# Fitting a minibinder to an Alicyclobacillus 3D domain-containing protein

The binder covers a patch of strands where the target presents aromatic and aliphatic side chains, bordered by loops carrying polar and charged ones. The target is a 3D domain-containing protein from Alicyclobacillus, and the binder is a 64-residue minibinder with three helices.

Target sequence: MQKESDSSADLEPLGHFTVTAYALTVQSTGKSPGMPGFGITASGSHAHVGRTVAVDPTVIPIGSLIFIDLPGVGWRLAEDTGGAIKGHHIDLLLPSDSKALKFGIKHGVKVYTMSR

Starting binder: DEAERYAAKFREFGEYNRENPPTDPDDSLTRYREFAKIFGVDPDDPGAMARFNAATRAIIRAAQ

Here is the predicted structure of the unmutated complex.
């Protein structure tokens, strides 16, 4: 009945995810600066390091605010998709291919979202 | 305390999100900005976001 008083229930656990990383480069996206669609996410927004992640929209709907429980990551907006990003997989936007490579692959990462 | 402070803000955003359901991908950025506004953080300030992320993690741990 009084659902407004249980504020801790507003963070819904989504389970454990594999987290990889990408950058806005021809190696990661197939587009260079100046090309049509460069830096445009699946949601139509301009991609932004520190905000944008790519998701499987059947698992995490586009527009979802999610908390990725990794040091240095935290809150992100599910704005993008990718052909290889399926299931419990999140692709984190980083500033360069070098940083994406150094990030590597993180398994078993806890992820939360705002309750719907 | 701080957990109760953030809990009220999560509830406020939950109400916003229910009133403004994602029916158009173009609304995602507006929702993100409203989220940041409700929580009182500048999303372009890495220090502010780091503190907000730490506070979020603390709320998660307290709910265990």
């Amino acid at each position: 009945m009084q659902k407004e008083s249980d504020s801790s229930a507003d963070l819904e656990p989504l389970g454990h995810f594999t987290v990889t990383a990408y950058a806005l480069t021809v190696q990661s996206t197939g587009k260079s600066p100046g090309m049509p669609g460069f830096g445009i996410t699946a949601s139509g927004s301009h991609a932004h390091v520190g905000r944008t992640v790519a998701v499987d929209p059947t698992v995490i709907p586009i527009g979802s605010l999610i908390f990725i429980d990794l040091p240095g990551v935290g809150w992100r907006l599910a704005e993008d998709t990718g052909g290889a990003i399926k299931g419990h997989h999140i692709d984190l936007l980083l500033p360069s291919d070098s940083k994406a490579l150094k990030f590597g692959i993180k398994h078993g990462v806890k992820v939360y979202t705002m309750s719907r | 305390d701080e957990a109760e402070r953030y809990a009220a803000k999560f509830r406020e955003f939950g109400e916003y999100n229910r009133e403004n359901p994602p029916t158009d991908p173009d609304d995602s950025l507006t929702r993100y900005r409203e989220f940041a506004k409700i929580f009182g953080v500048d999303p372009d300030d890495p220090g502010a976001m780091a503190r907000f992320n730490a506070a979020t993690r603390a709320i998660i741990r307290a709910a265990q």

Every structure and every verdict on binding here comes from computation, not measurement. All mutations are in the binder, and each variant is compared with the running best, initially the starting design.

## Variant 1

Problem: Binder Ala7 touches target Ser7, binder Pro25 meets target Ser43, and binder Ile60 rests on target Phe67 and Tyr112. What do A7S, P25Y and I60W do?

Solution: They are predicted to destabilize the complex greatly. No reliable binding arrangement emerges. The larger rings may crowd the interface, but no single mutation can be blamed.

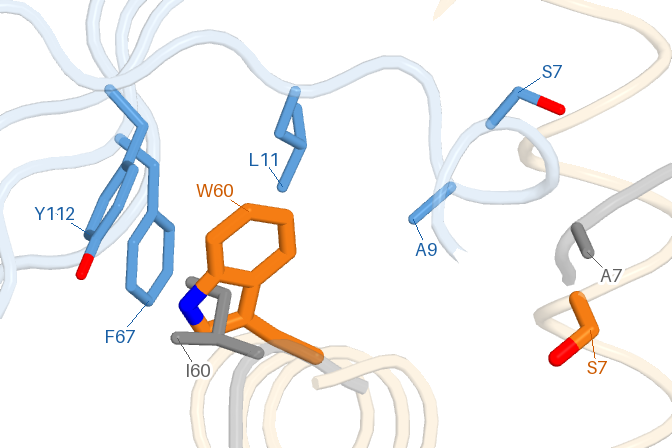
I60W and A7S near target Ser7, Phe67 and Tyr112, with old side chains gray, new ones orange and target residues blue. Here and below, any dashes link polar atoms that lie close in one sampled model; the discussion ignores those that don't recur across predictions.

## Variant 2

Problem: Binder Glu15 has no lasting target contact, while binder Leu29 leans on target Arg51. How do E15L and L29I fare?

Solution: The pair is predicted to destabilize the complex. Leu15 finds no steady partner, and Ile29 keeps target Arg51 while adding Ser45. These contacts do not explain the loss.

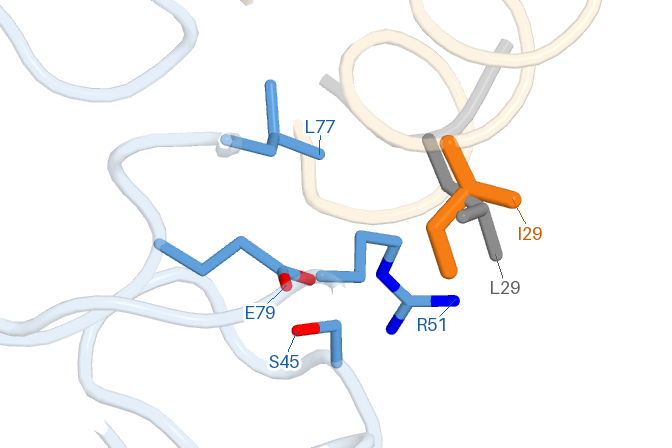
L29I beside target Ser45, Arg51 and Leu77.

## Variant 3

Problem: Binder Ala3 lacks a steady partner, and binder Gly14 grazes target Met114. What follows from A3Y and G14R?

Solution: Together they are predicted to stabilize the complex, and both enter the running best. Tyr3 brushes target Ser7, while Arg14 forms a salt bridge with target Asp10. Pairing opposite charges is the likelier benefit, though neither mutation is tested alone.

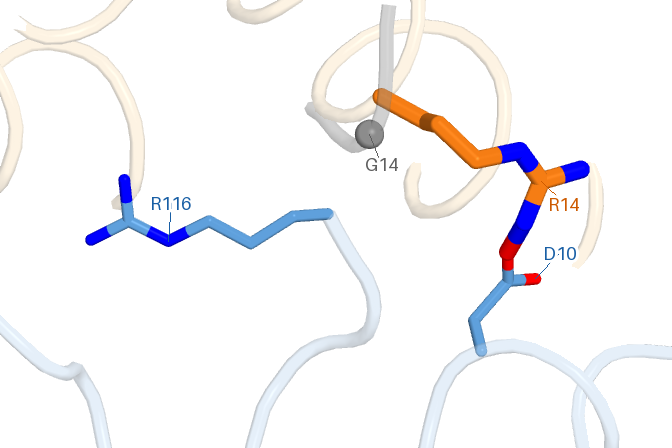
G14R with target Asp10 and Arg116.

## Variant 4

Problem: Binder Glu4 makes no consistent contact, binder Phe52 lies against target Trp75, and binder Ala63 meets target Ser8. What about E4M, F52A and A63H?

Solution: A large destabilization is predicted. Met4 remains unengaged and His63 keeps target Ser8, but Ala52 hardly reaches target Trp75. A methyl group probably covers that broad ring too poorly.

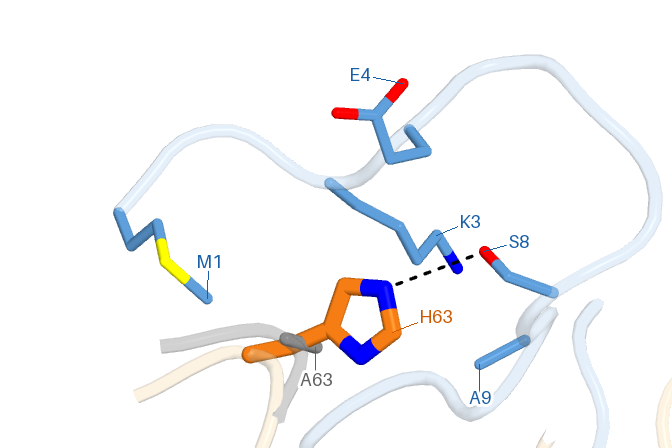
A63H near target Ser8 and Ala9.

## Variant 5

Problem: Binder Tyr3 brushes target Ser7, binder Arg14 pairs with target Asp10, and binder Phe35 covers target Leu65 and Trp75. What happens with Y3A, R14G and F35Y?

Solution: This variant is predicted to destabilize the complex sharply. The salt bridge disappears, Ala3 disengages, and binder Phe10 loses target Asp10. Tyr35 holds target Leu65 but not Trp75, so its hydroxyl may suit this nonpolar patch poorly, compounding the two reversions.

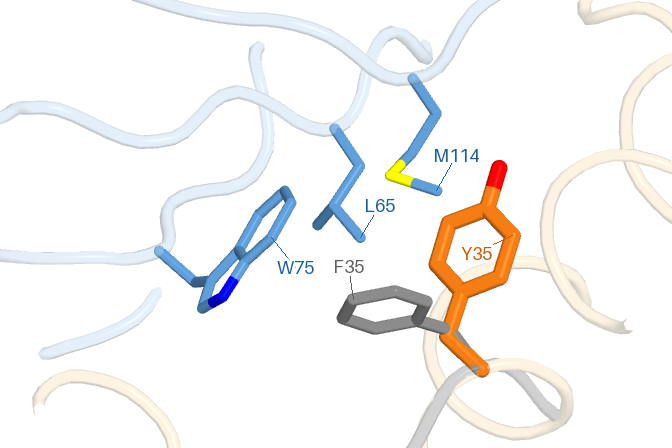
F35Y beside target Leu65, Trp75 and Met114.

## Variant 6

Problem: Binder Tyr3 skims target Ser7, and binder Phe10 sits against target Asp10, Leu11 and Met114. How do Y3L and F10L compare?

Solution: They are predicted to destabilize the complex. Leu3 has no steady contact, Leu10 keeps the same partners, and binder Arg11 gains a salt bridge to target Asp10. The contacts offer no clear cause.

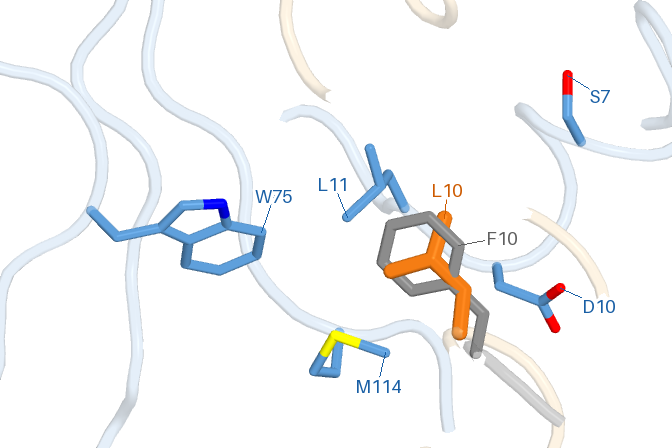
F10L among target Asp10, Leu11 and Met114.

## Variant 7

Problem: Binder Asn53 touches target Phe67 and Gly74 and hydrogen-bonds to the target backbone at Val73 and Trp75. Binder Arg57 meets target Phe67, pairs with Asp69 and bonds to the Leu70 backbone. What do N53D and R57V do?

Solution: The prediction is a much less stable complex. Asp53 loses the bond to target Val73, and Val57 retains only target Phe67. Lost polar links probably matter, since neither new side chain normally donates hydrogen bonds and valine has no charge.

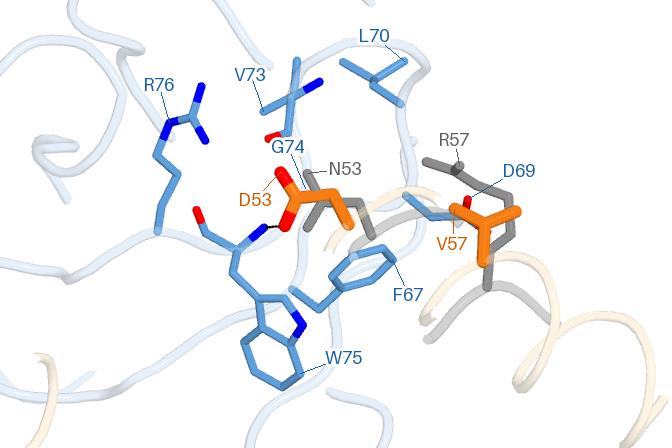
N53D and R57V with target Phe67, Asp69, Val73 and Trp75.

## Variant 8

Problem: Binder Phe35 covers target Leu65 and Trp75, binder Asn53 bonds to the target backbone, and binder Ile59 touches target Ser7. What comes of F35K, N53L and I59T?

Solution: They are predicted to destabilize the complex severely, and the binder cannot be placed with confidence. A charge in the nonpolar patch and the removal of a hydrogen-bonding amide could both contribute.

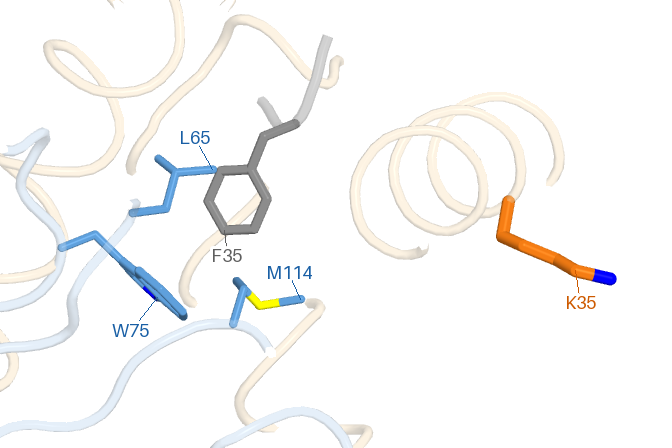
F35K, laid onto the earlier design's pose, near target Leu65 and Trp75.

## Variant 9

Problem: Binder Ile59 and Ala63 meet target Ser7 and Ser8 respectively, while binder Ile60 nestles against target Leu11, Phe67 and Tyr112. How do I59V, I60A and A63V fare?

Solution: Destabilization is predicted. Val59 loses contact, Ala60 only grazes target Leu11 and Tyr112, and Val63 skims target Ala9 and Leu11. Shortening both isoleucines likely loosens this end of the third helix.

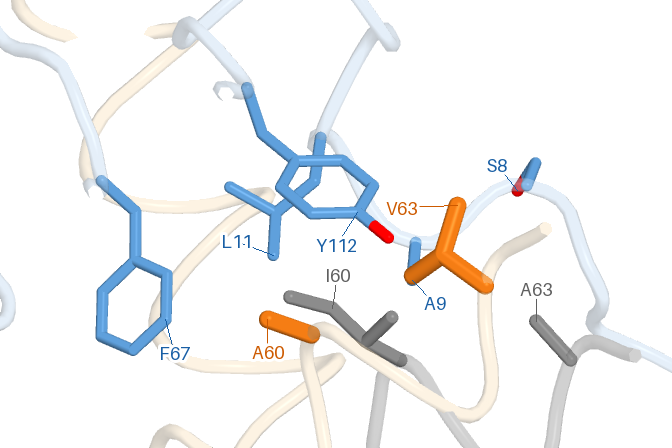
I60A and A63V near target Leu11, Phe67 and Tyr112.

## Variant 10

Problem: Binder Phe10 contacts target Asp10, Leu11 and Met114, binder Arg11 brushes target Asp6 and Asp10, and binder Phe52 meets target Trp75. What about F10L, R11H and F52M?

Solution: Predicted stability is essentially unchanged, so the running best stands. Leu10 adds target Trp75, Met52 keeps it, and His11 hydrogen-bonds to target Asp10. Binder Arg14 gains a bond to the target's Ala9 backbone. These gains may offset any cost of replacing the phenylalanines.

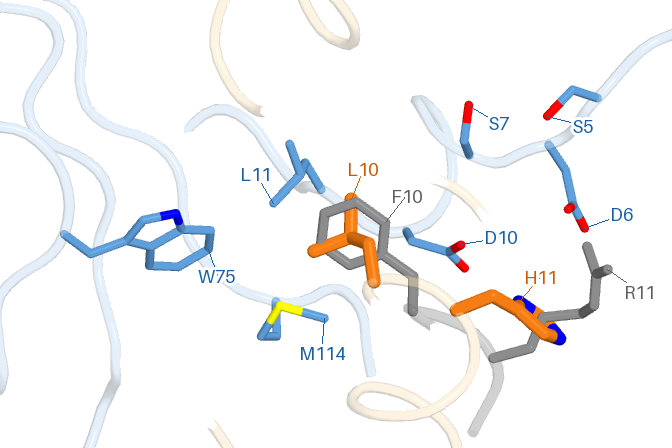
F10L and R11H with target Asp10, Leu11, Trp75 and Met114.

## Variant 11

Problem: Binder Phe13 lies on target Leu65 and Met114, binder Leu29 on target Arg51, and binder Ile59 on target Ser7. What follows from F13S, L29A and I59L?

Solution: The set is predicted to destabilize the complex greatly, leaving no dependable pose. Stripping nonpolar bulk from two helices is a plausible cause.

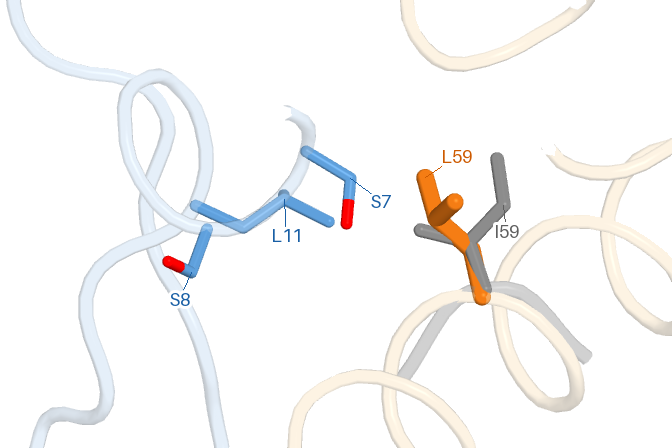
I59L near target Ser7, Ser8 and Leu11.

## Variant 12

Problem: Binder Arg11 lightly touches target Asp6 and Asp10, and binder Arg14 forms a salt bridge with the latter. What do R11I and R14G do?

Solution: The modelled complex is destabilized. Both new residues merely graze the target, and binder Phe10 loses target Asp10. Binder Arg18 takes over the salt bridge, apparently without making up the difference.

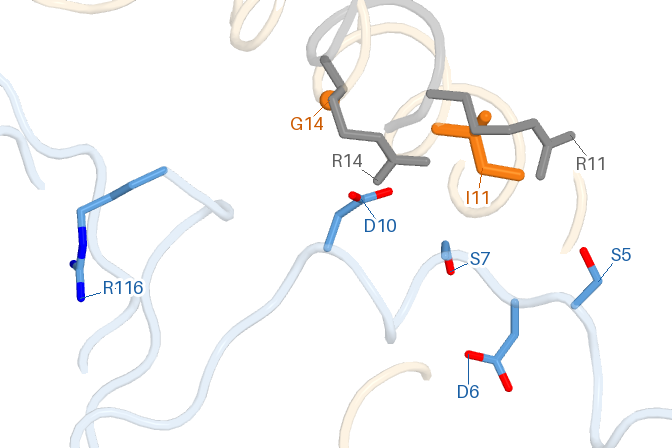
R11I and R14G near target Asp6, Ser7 and Asp10.

## Variant 13

Problem: Binder Ala7 skims target Ser7 and Asp10, binder Phe35 covers target Leu65 and Trp75, and binder Arg57 engages target Phe67, Asp69 and Leu70. How do A7H, F35M and R57I compare?

Solution: They are predicted to destabilize the complex strongly. His7 rests on target Ser7 and Met35 keeps its partners, but Ile57 holds only target Phe67. Losing arginine's salt bridge and backbone bond is again a likely cost.

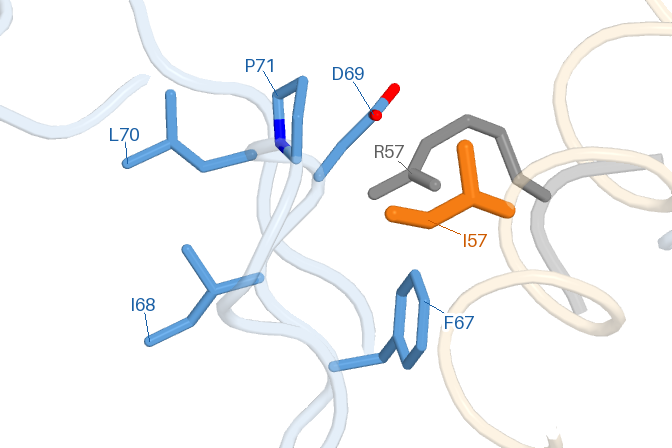
R57I beside target Phe67, Asp69 and Leu70.

## Variant 14

Problem: Binder Ala7 grazes target Ser7 and Asp10, while binder Asn53 bonds to the target backbone at Val73 and Trp75. What happens with A7R and N53D?

Solution: This pair is predicted to destabilize the complex. Arg7 gains a salt bridge to target Asp10, but Asp53 loses both backbone bonds and touches only target Phe67. That loss seems to outweigh the new charge pair.

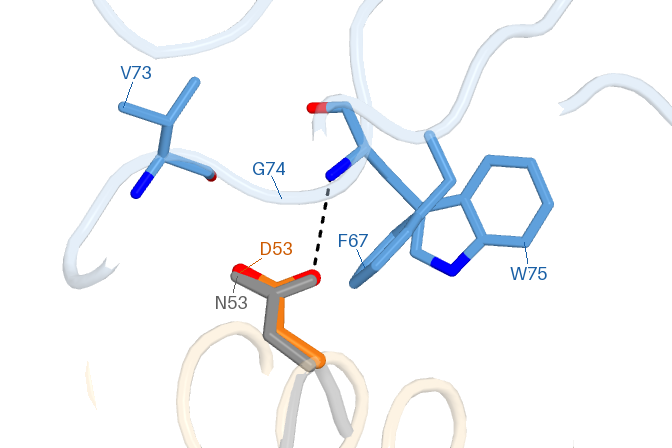
N53D with target Phe67, Val73, Gly74 and Trp75.

## Variant 15

Problem: Binder Tyr3 brushes target Ser7, and binder Tyr32 lies across target Arg51, Leu65 and Leu77. What comes of Y3T and Y32W?

Solution: The complex is predicted to be about as stable as before, and neither mutation is kept. Thr3 still brushes target Ser7, while Trp32 additionally reaches target Trp75 and Arg76. The wider contact brings no evident net gain here.

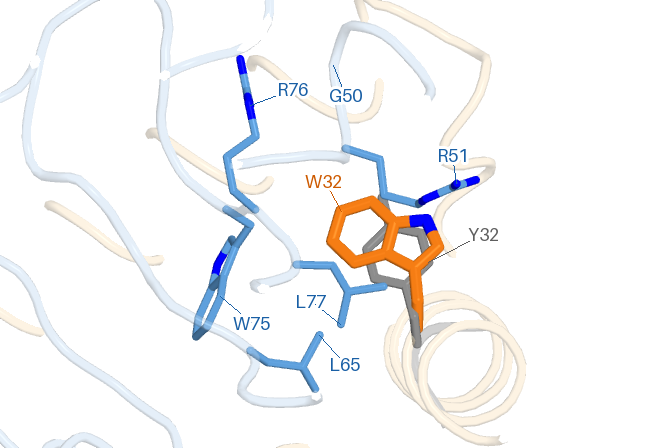
Y32W among target Arg51, Leu65, Trp75 and Leu77.

## Variant 16

Problem: Binder Ala7 skims target Ser7 and Asp10, binder Tyr32 spans target Arg51, Leu65 and Leu77, and binder Phe52 meets target Trp75. How do A7R, Y32W and F52L fare?

Solution: They are predicted to stabilize the complex, and all three join the running best. Arg7 pairs with target Asp10, Trp32 extends to target Trp75 and Arg76, and Leu52 keeps target Trp75. Elsewhere, binder Arg31 and Ile59 gain target Leu65 and Asp10 respectively, while binder Asn53 loses target Gly74. Charge pairing and broader packing may act together, since the earlier variants containing A7R or Y32W bring no gain.

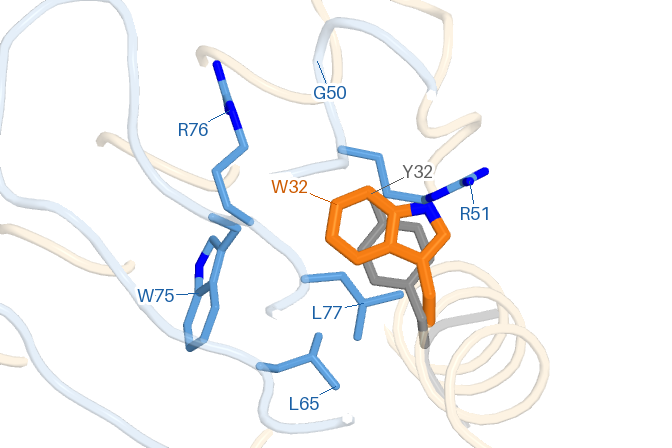
Y32W with target Arg51, Trp75, Arg76 and Leu77.

## Variant 17

Problem: Binder Arg7 pairs with target Asp10, binder Leu29 leans on target Arg51, and binder Leu52 covers target Trp75. What do R7Y, L29Q and L52E do?

Solution: A large destabilization is predicted. Tyr7 touches target Ser7 with no salt bridge, Gln29 makes only glancing contacts, and Glu52 leaves target Trp75. Losing a charge pair along with nonpolar packing probably explains the drop.

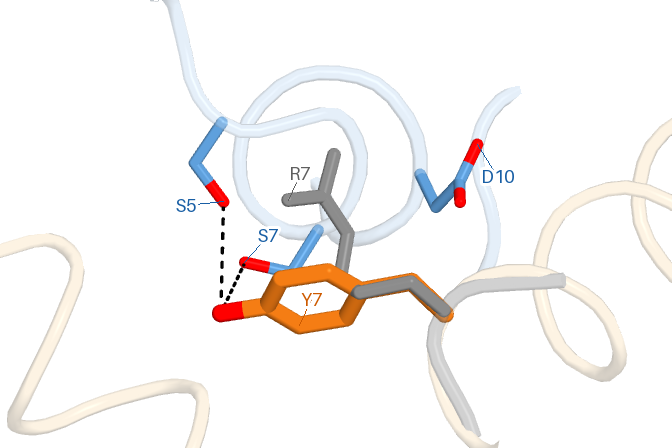
R7Y near target Ser5, Ser7 and Asp10.

## The resulting design

The overall best is variant 16, which carries A3Y, A7R, G14R, Y32W and F52L and is predicted to form a far more stable complex than the starting design.

Final binder: DEYERYRAKFREFREYNRENPPTDPDDSLTRWREFAKIFGVDPDDPGAMARLNAATRAIIRAAQ

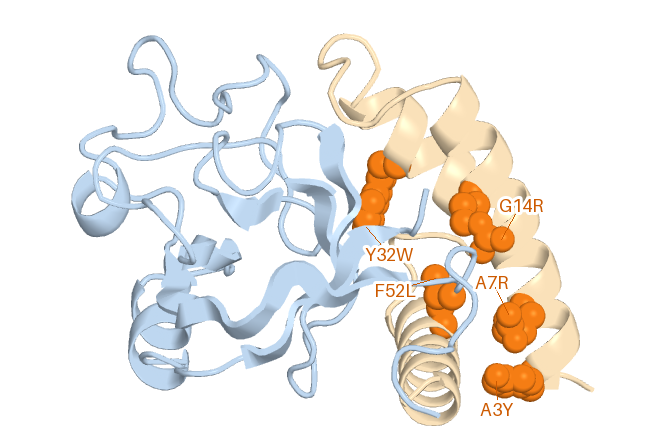
The whole final complex, with the target pale blue, the binder pale orange and side chains that differ from the start as orange spheres.

## What does this target want from a binder?

The predictions favor nonpolar cover over the target's strands. Binder Phe10, Phe13, Trp32, Phe35 and Leu52 collectively cover target Leu65, Trp75, Leu77 and Met114, while binder Ile60 meets target Leu11, Phe67 and Tyr112. In the binder, position 52 accommodates phenylalanine, methionine or leucine, position 32 takes tyrosine or tryptophan, and position 29 fares best with leucine among the combinations tried.

Around that patch, the predictions favor arginines at binder positions 7 and 14 facing target Asp10, and at 57 facing target Asp69. They also favor binder Asn53 against the target backbone. Binder Thr56 hydrogen-bonds to target Trp75 but is never varied.

Designs are predicted to fare worse when they shrink the large nonpolar residues to alanine or serine, put charge at binder positions 35 or 52, or replace binder Arg14, Asn53 or Arg57. Because every variant combines mutations, these preferences remain inferences.